Nanobody substitutions against competence protein ComFB

The target was competence protein ComFB from an Oscillospiraceae bacterium, possibly a single domain of it. The site was a largely helical face with adjoining loops, mixing hydrophobic and charged side chains.

Target sequence: MNTEKIENIYLTLIGQMEDAFCVPGVENLFAEGSECDCSYTQMLDAYGRLRDRLGVDDEDADVEQIINALRKIEKIISMKMFEYGMNFAGG

Starting nanobody: DVQLVESGGGVVQPGGSLRLSCVASGYSYRIKTAGWYRQAPGKEREKVAHIYGDGSTYYADSAKGRFTISRDESKNTVYLQMNSLRPEDTAAYYCRAYANYPFLAYWGQGTLVTVSS

Computed backbone of the complex, before any changes:
Amino acid sequence: MNTEKIENIYLTLIGQMEDAFCVPGVENLFAEGSECDCSYTQMLDAYGRLRDRLGVDDEDADVEQIINALRKIEKIISMKMFEYGMNFAGG
Amino acid sequence: DVQLVESGGGVVQPGGSLRLSCVASGYSYRIKTAGWYRQAPGKEREKVAHIYGDGSTYYADSAKGRFTISRDESKNTVYLQMNSLRPEDTAAYYCRAYANYPFLAYWGQGTLVTVSS
Repeated sequence: MNTEKIENIYLTLIGQMEDAFCVPGVENLFAEGSECDCSYTQMLDAYGRLRDRLGVDDEDADVEQIINALRKIEKIISMKMFEYGMNFAGG
Repeated sequence: DVQLVESGGGVVQPGGSLRLSCVASGYSYRIKTAGWYRQAPGKEREKVAHIYGDGSTYYADSAKGRFTISRDESKNTVYLQMNSLRPEDTAAYYCRAYANYPFLAYWGQGTLVTVSS
């Protein structure tokens, strides 16, 4: 398995690849107005309101840990689903 | 790299107006929600205004009725229109913006507003 190629597909999918290097045929799930984009914006708004209640000016370390942990979980599941999709599609 | 650049600060007489701009630079960085903060010498930084992803707004009591926050998505820019300025509005004004996935928050470098004298 070529981990670099799979990573490039993932980066394209999440809108983090420069246009010139996007993997052909892979959509950006975070394109403006998409369900993922809107859900992320809602999270940002909630985080902003929480920071206001907590009285902090900077990023809160615990909230950042929660967000980063969920991103890591998401990436692990996504990569595993891709692997199983490849394996079982051959059937 | 992502950078937020504020502009529009300056020296103005009491009762005057200024419009601050915050322009995001960076490939694929698109502002979704943002706010303006200010810090006067010797004071804590305070939130002045915020515009949320759904377009709703927040204003501190000190800003209500005088300041208006807005966003121009086509220019990746957030504005703070400040009217009826008072000497106590003198401060460094900072933009804090949140953008599309996976970005969280960035601060600008600040723009100085001095109300007369």

All structures and outcomes here were computed, not measured. Numbering runs sequentially along each chain, not by an antibody scheme. Every substitution was in the nanobody, and each candidate was built from and compared with the incumbent, the best design so far.

The first candidate changed glycine 53 to valine in CDR2 and arginine 96 to aspartate in CDR3. The Gly53 backbone had hydrogen-bonded to target Asp45. Arg96 had touched target Arg51, Asp57 and Asp58 and formed a salt bridge with Glu59. The interface was plausibly less stable in the prediction, with no reliable pose. An aspartate may have been repelled by that acidic loop.

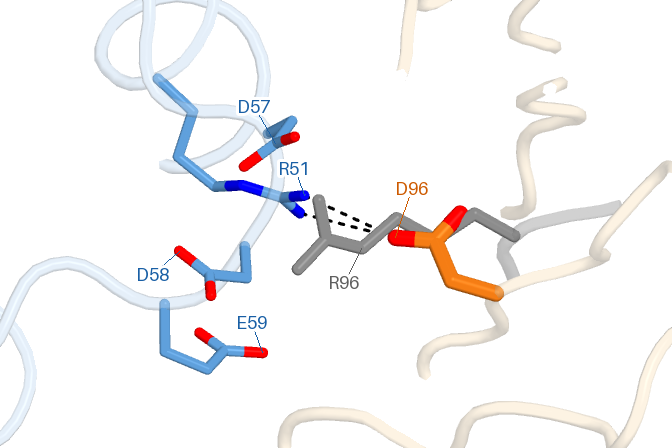
Arginine 96 to aspartate near target Arg51, Asp57, Asp58 and Glu59, with the old side chain gray, the new one orange and target residues blue. Only one of the repeated predictions is pictured each time, with dashes for its possible hydrogen bonds; the text counts only contacts that most of the models share.

Next came threonine 33 to phenylalanine in CDR1 and tyrosine 52 to valine in CDR2. Thr33 had rested on target Leu44, and Tyr52 on Asp45 and Arg49. The variant was predicted to bind worse and could not be placed with confidence. Valine may have covered too little of the helix, or phenylalanine may have crowded it.

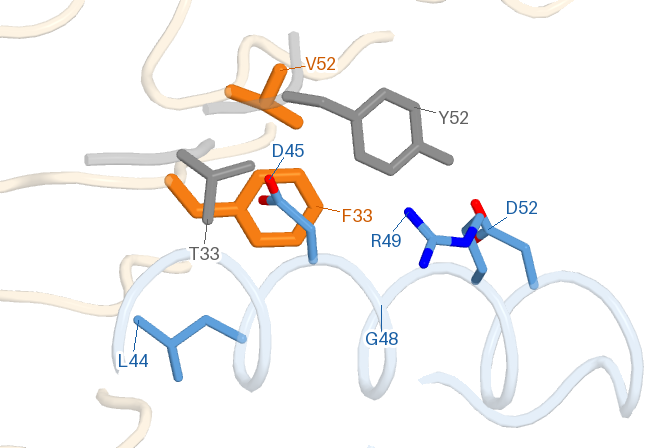
Tyrosine 52 to valine and threonine 33 to phenylalanine, with target Leu44, Asp45 and Arg49.

Arginine 30 to glutamate in CDR1 was paired with tyrosine 98 to arginine in CDR3. Arg30 had formed a salt bridge with target Glu32, while Tyr98 lay against Leu44 and hydrogen-bonded to Arg51. Computed binding was lower, and the pose was uncertain. Both substitutions risked setting like charges side by side.

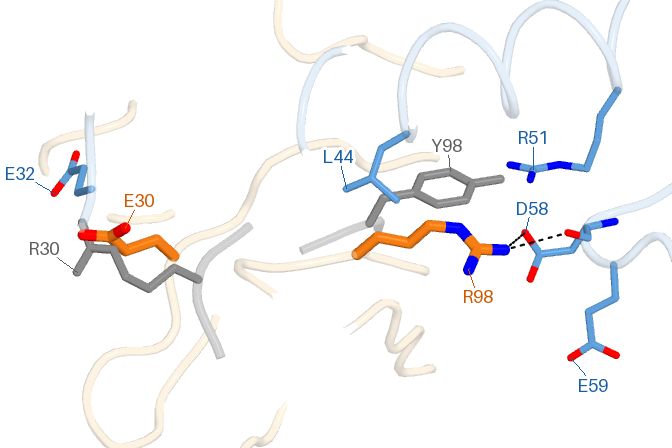
Tyrosine 98 to arginine and arginine 30 to glutamate, with target Glu32, Leu44 and Arg51.

Another candidate took tyrosine 98 to histidine and tyrosine 101 to threonine, both in CDR3. Tyr98 had met target Leu44 and Arg51, and Tyr101 had nestled against Ile14, Phe30 and Tyr40. The prediction was a loss in affinity, without a dependable complex. Threonine was probably too small to fill the hydrophobic patch as the ring had.

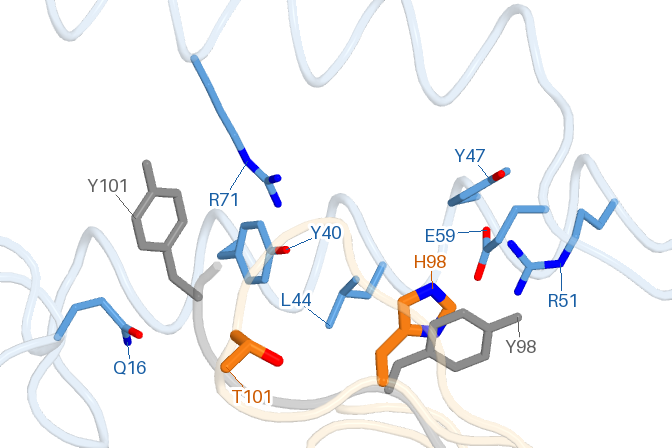
Tyrosine 101 to threonine and tyrosine 98 to histidine, overlaid on the earlier pose near target Tyr40, Leu44 and Arg51.

Glycine 53 to serine was combined with alanine 99 to valine in CDR3. Gly53 had bonded to target Asp45 through its backbone, and Ala99 had only grazed Tyr40 and Leu44. The modelled interface was plausibly as stable as before, and the incumbent stayed. Ser53 added a side-chain hydrogen bond to target Asp45 and touched Thr41, while the Val99 backbone bonded to Tyr40. Loss of the salt bridge from nanobody Arg30 to target Glu32 may have offset these gains.

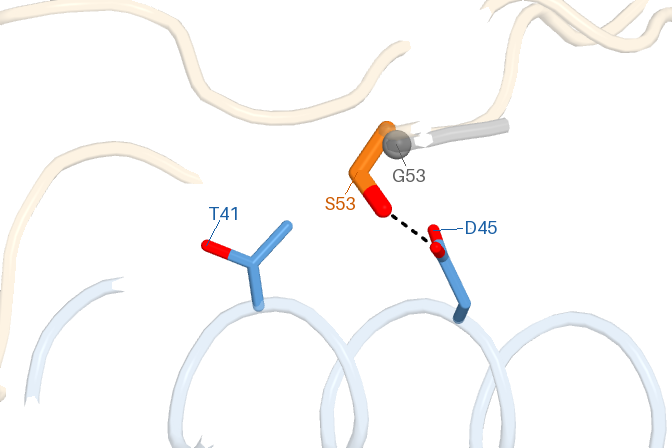
Glycine 53 to serine, with target Thr41 and Asp45.

Alanine 99 to phenylalanine and asparagine 100 to leucine followed. Both CDR3 residues had brushed target Tyr40, with Asn100 also near Gln16 and Asp37. The variant was expected to bind worse, and no convincing pose emerged. The original light contacts did not explain this, though the loop may have lacked room for so much bulk.

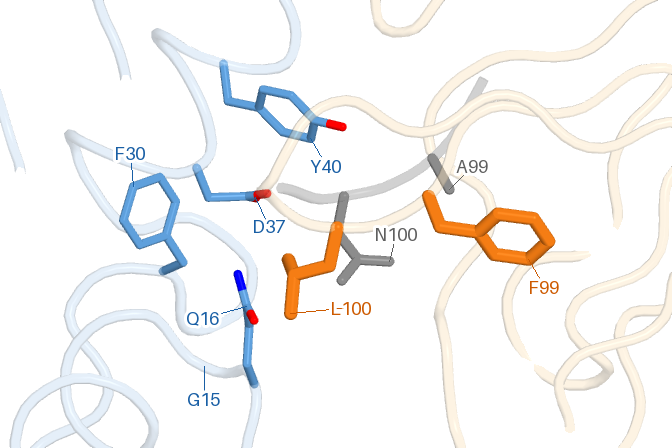
Asparagine 100 to leucine and alanine 99 to phenylalanine, with target Gln16, Asp37 and Tyr40.

Tyrosine 27 to phenylalanine in CDR1 came with tyrosine 101 to lysine. Tyr27 had leaned on target Glu18 and hydrogen-bonded to Asp19, and Tyr101 had occupied the patch around Phe30. Predicted binding was lower, with the placement unresolved. Phenylalanine lacked the hydrogen-bonding hydroxyl, and lysine's charge probably suited the hydrophobic patch poorly.

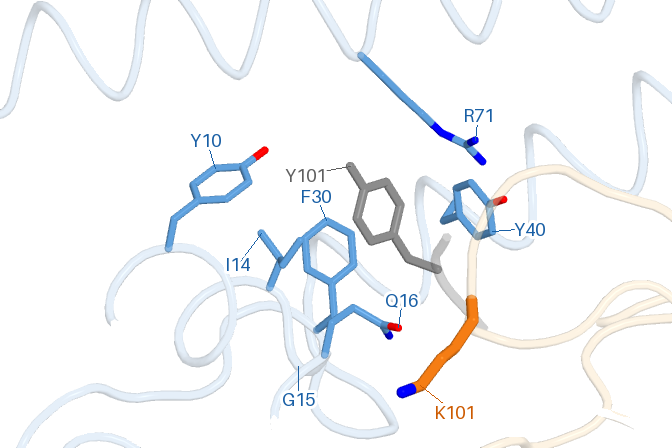
Tyrosine 101 to lysine, overlaid on the earlier pose near target Ile14, Phe30 and Tyr40.

Tyrosine 52 to threonine was tried with arginine 96 to tyrosine. Tyr52 had covered target Asp45 and Arg49, and Arg96 had reached the acidic loop from Asp57 to Glu59. The result was a computed loss in affinity and no trustworthy pose. Giving up the ring at 52, the charge at 96 or both could have been responsible.

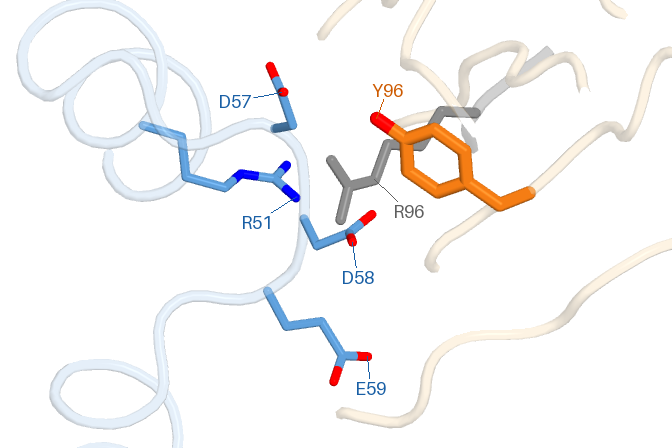
Arginine 96 to tyrosine, with target Arg51, Asp57, Asp58 and Glu59.

Arginine 96 to tyrosine appeared again, now with arginine 30 to glycine. The two arginines had paired with target Glu59 and Glu32, respectively. The predicted interface was plausibly less stable, and its geometry remained unsettled. Removing positive charges probably weakened the attraction to this acidic surface.

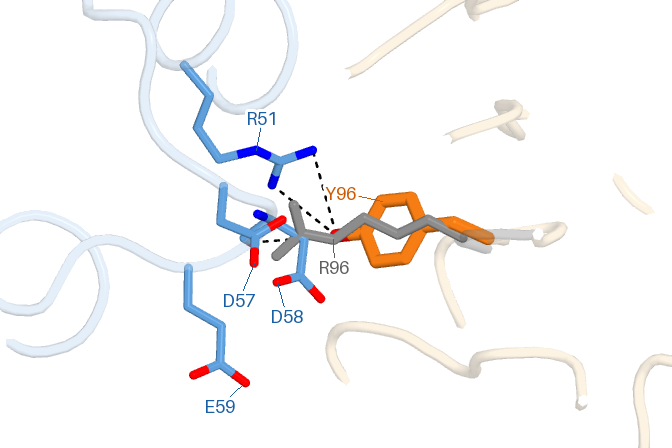
Arginine 96 to tyrosine, beside target Arg51 and the Asp57 to Glu59 loop.

The next candidate changed tyrosine 27 to tryptophan and tyrosine 98 to glutamate. Tyr27 had contacted target Glu18 and Asp19, and Tyr98 had contacted Leu44 and Arg51. This variant was predicted to bind far better and became the incumbent. Trp27 gave up the Asp19 bonds but spread across target Gln16, Met17 and Glu18. Glu98 stayed against target Leu44 and formed a salt bridge with Arg51. Broader packing and charge pairing probably outweighed the loss of nanobody Arg96's bridge to target Glu59, although their shares could not be separated.

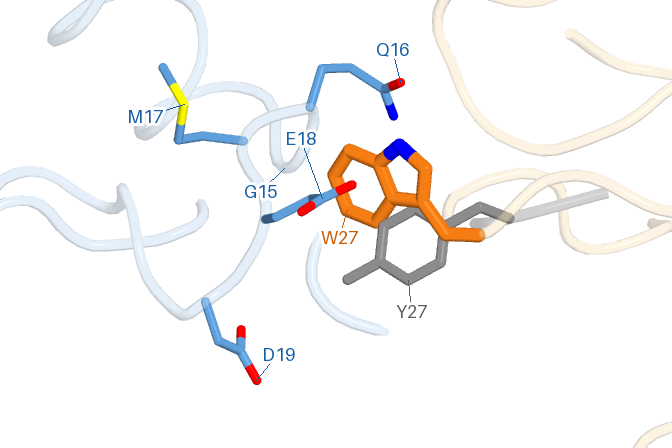
Tyrosine 27 to tryptophan, with the target loop from Gly15 to Asp19.

On that background, glycine 53 to serine was joined by asparagine 100 to glycine. Gly53 had bonded to target Asp45, and Asn100 had skimmed Gln16, Asp37 and Tyr40. Modelled binding was lower. Ser53 again added a hydrogen bond to target Asp45, but Gly100 only grazed Tyr40, and nanobody Trp27 lost its packing on the target loop. A more flexible CDR3 may have shifted the pose.

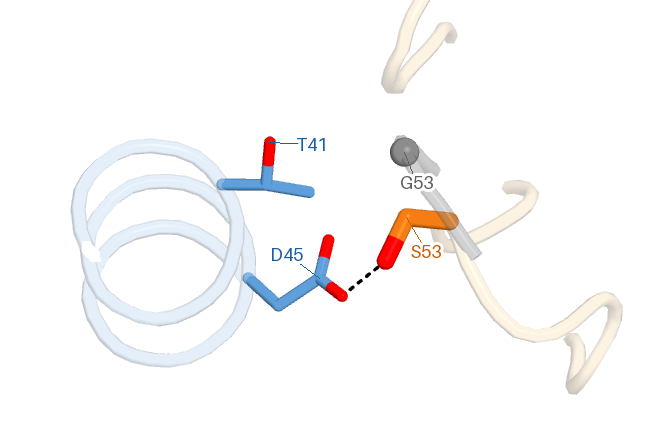
Glycine 53 to serine, beside target Thr41 and Asp45.

Tyrosine 52 to phenylalanine was paired with tyrosine 58 to arginine, both in CDR2. Tyr52 had lain over target Asp45, Gly48 and Arg49 and hydrogen-bonded to Asp52, whereas Tyr58 had no lasting contact. The prediction was a gain in affinity, and this became the incumbent. Phe52 kept the packing, and Arg58 formed a salt bridge with target Asp52, plausibly a better partner for it than the lost hydroxyl. Nanobody Tyr101 also gained a hydrogen bond to target Glu74.

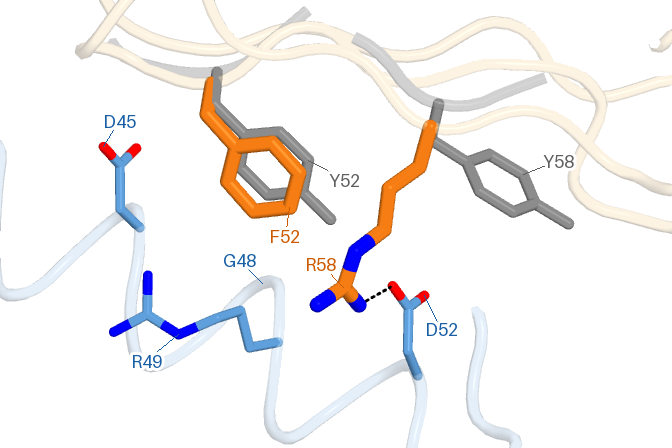
Tyrosine 52 to phenylalanine and tyrosine 58 to arginine, with target Asp45, Gly48, Arg49 and Asp52.

Glycine 53 to arginine was then combined with tyrosine 101 to arginine. Gly53 had sat against target Asp45, and Tyr101 against Ile14, Phe30 and Tyr40. The computed interface was plausibly far less stable, with no credible pose. Despite the target's acidity, arginine may have been too large at 53 or too polar at 101.

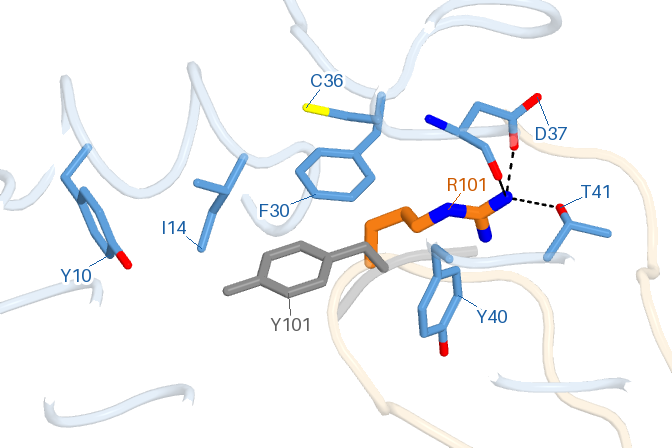
Tyrosine 101 to arginine, with target Ile14, Phe30, Asp37 and Tyr40.

Tryptophan 27 to tyrosine and phenylalanine 52 to tyrosine restored two starting residues. Trp27 had spanned target Gln16 to Glu18, and Phe52 had covered Asp45, Gly48 and Arg49. The variant was expected to bind worse. The tyrosines regained hydrogen bonds to target Asp19 and Asp52, but Tyr27 no longer packed against Gln16 or Met17, and CDR3 lost bonds to target Arg71 and Glu74. The recovered bonds apparently did not repay these losses.

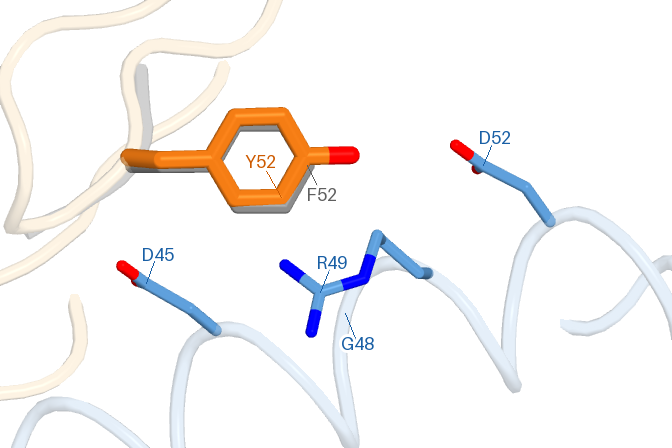
Phenylalanine 52 to tyrosine, with target Asp45, Gly48, Arg49 and Asp52.

In CDR3, phenylalanine 103 to tyrosine came with leucine 104 to arginine. Phe103 had touched target Gln16 and bonded to Tyr40 through its backbone, while Leu104 only brushed Arg71. Predicted binding was higher, making this the incumbent. Tyr103 settled against target Leu44, Tyr47 and Ile67, and the backbones of nanobody Ala99 and Tyr101 bonded to target Tyr40 and Gln16. Arg104 made only slight contact. The new hydrophobic packing was a likely reason, though either substitution could have repositioned the loop.

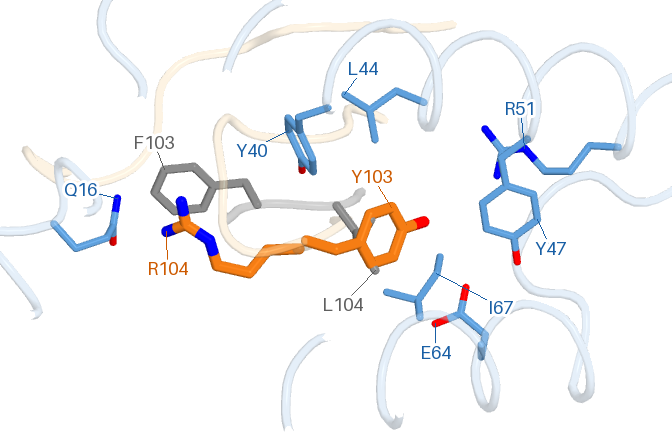
Phenylalanine 103 to tyrosine and leucine 104 to arginine, with target Gln16, Tyr40, Leu44, Tyr47 and Ile67.

Phenylalanine 52 to threonine was tried with tyrosine 103 to lysine. Phe52 had rested on target Asp45, Gly48 and Arg49, and Tyr103 on Leu44, Tyr47 and Ile67. The outcome was a large computed loss in affinity. Thr52 reached only target Asp45, and Lys103 left the hydrophobic patch, hydrogen-bonding to Gln16 and Tyr40. Those polar contacts seemed a poor exchange for aromatic packing.

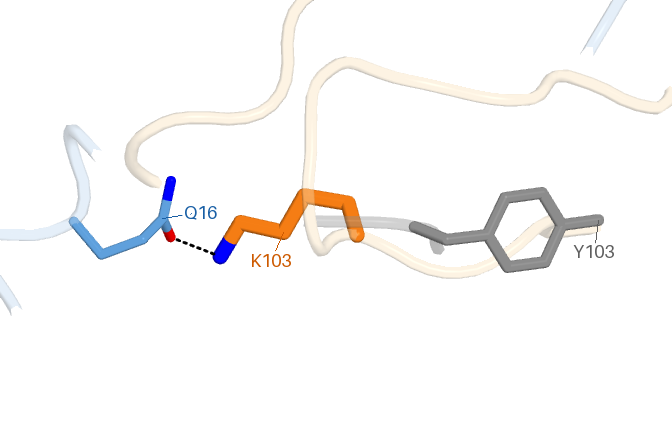
Tyrosine 103 to lysine near target Gln16, with the old nanobody overlaid on the new pose.

Proline 102 to tyrosine in CDR3 was paired with tyrosine 103 to alanine. Pro102 had touched target Gln16 and Arg71, and Tyr103 had filled the patch beside Tyr47. The modelled interface was plausibly much less stable. Tyr102 added contacts with target Tyr10 and Ile14, but Ala103 merely grazed Tyr40, and the CDR3 backbone bonds rearranged. Losing the ring at 103, proline's rigidity or both probably outweighed the additions.

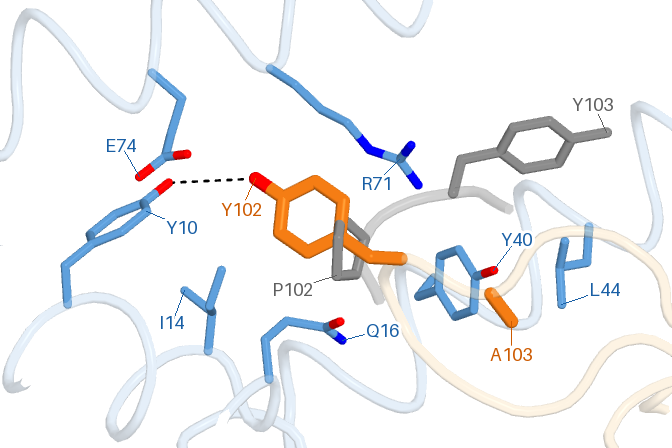
Proline 102 to tyrosine and tyrosine 103 to alanine, with target Tyr10, Ile14, Gln16, Tyr40 and Arg71.

Arginine 58 to aspartate came with asparagine 100 to methionine. Arg58 had paired with target Asp52, and Asn100 had lightly touched Gln16 and Tyr40. The variant was predicted to bind worse. The nanobody's new Asp58 sat close to the like-charged target Asp52, while Met100 made only glancing contacts. Turning attraction into repulsion was the likeliest cause, though nanobody Lys32 also lost a salt bridge to target Glu32.

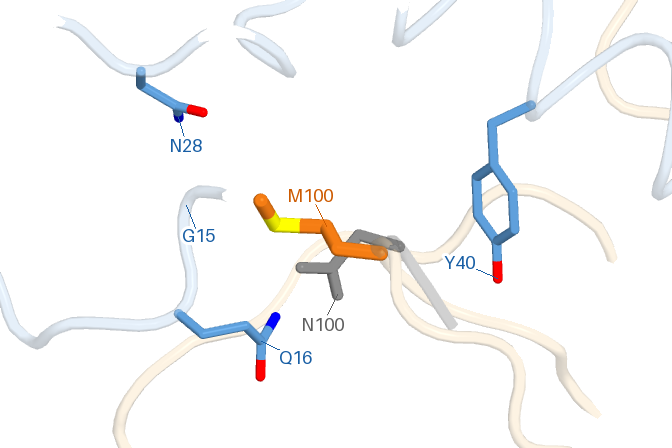
Asparagine 100 to methionine, with target Gly15, Gln16, Asn28 and Tyr40.

The best design carried forward Trp27, Phe52, Arg58, Glu98, Tyr103 and Arg104. It was predicted to bind far better than the starting nanobody, with a confidently modelled interface.

Final nanobody: DVQLVESGGGVVQPGGSLRLSCVASGWSYRIKTAGWYRQAPGKEREKVAHIFGDGSTRYADSAKGRFTISRDESKNTVYLQMNSLRPEDTAAYYCRAEANYPYRAYWGQGTLVTVSS

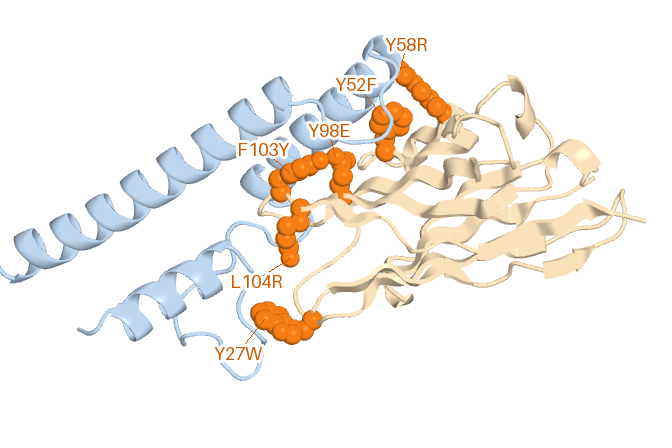
The whole final complex, with the target pale blue, the nanobody pale orange and side chains that differ from the start as orange spheres.

The predictions favored aromatic side chains at four nanobody positions: Trp27 on the target loop from Gln16 to Glu18, Phe52 over Asp45, Gly48 and Arg49, Tyr101 against Ile14, Phe30 and Tyr40, and Tyr103 against Leu44, Tyr47 and Ile67. Around these they favored matched charges, with nanobody Glu98 facing target Arg51, Lys47 and Arg58 facing target Asp52, Arg96 facing target Asp58, and Lys32 facing target Glu32 and Asp37. Position 53 appeared to suit a small residue, and the favored CDR3 kept Ala99, Asn100 and Pro102.

The predictions disfavored small or charged replacements for the rings at 52, 101 and 103, bulk at 53, loss of the positive charge at 96, and an acid at 58. Extra hydrogen bonds did not appear to compensate for lost packing. Because every candidate carried two substitutions, these single-position preferences remained inferences.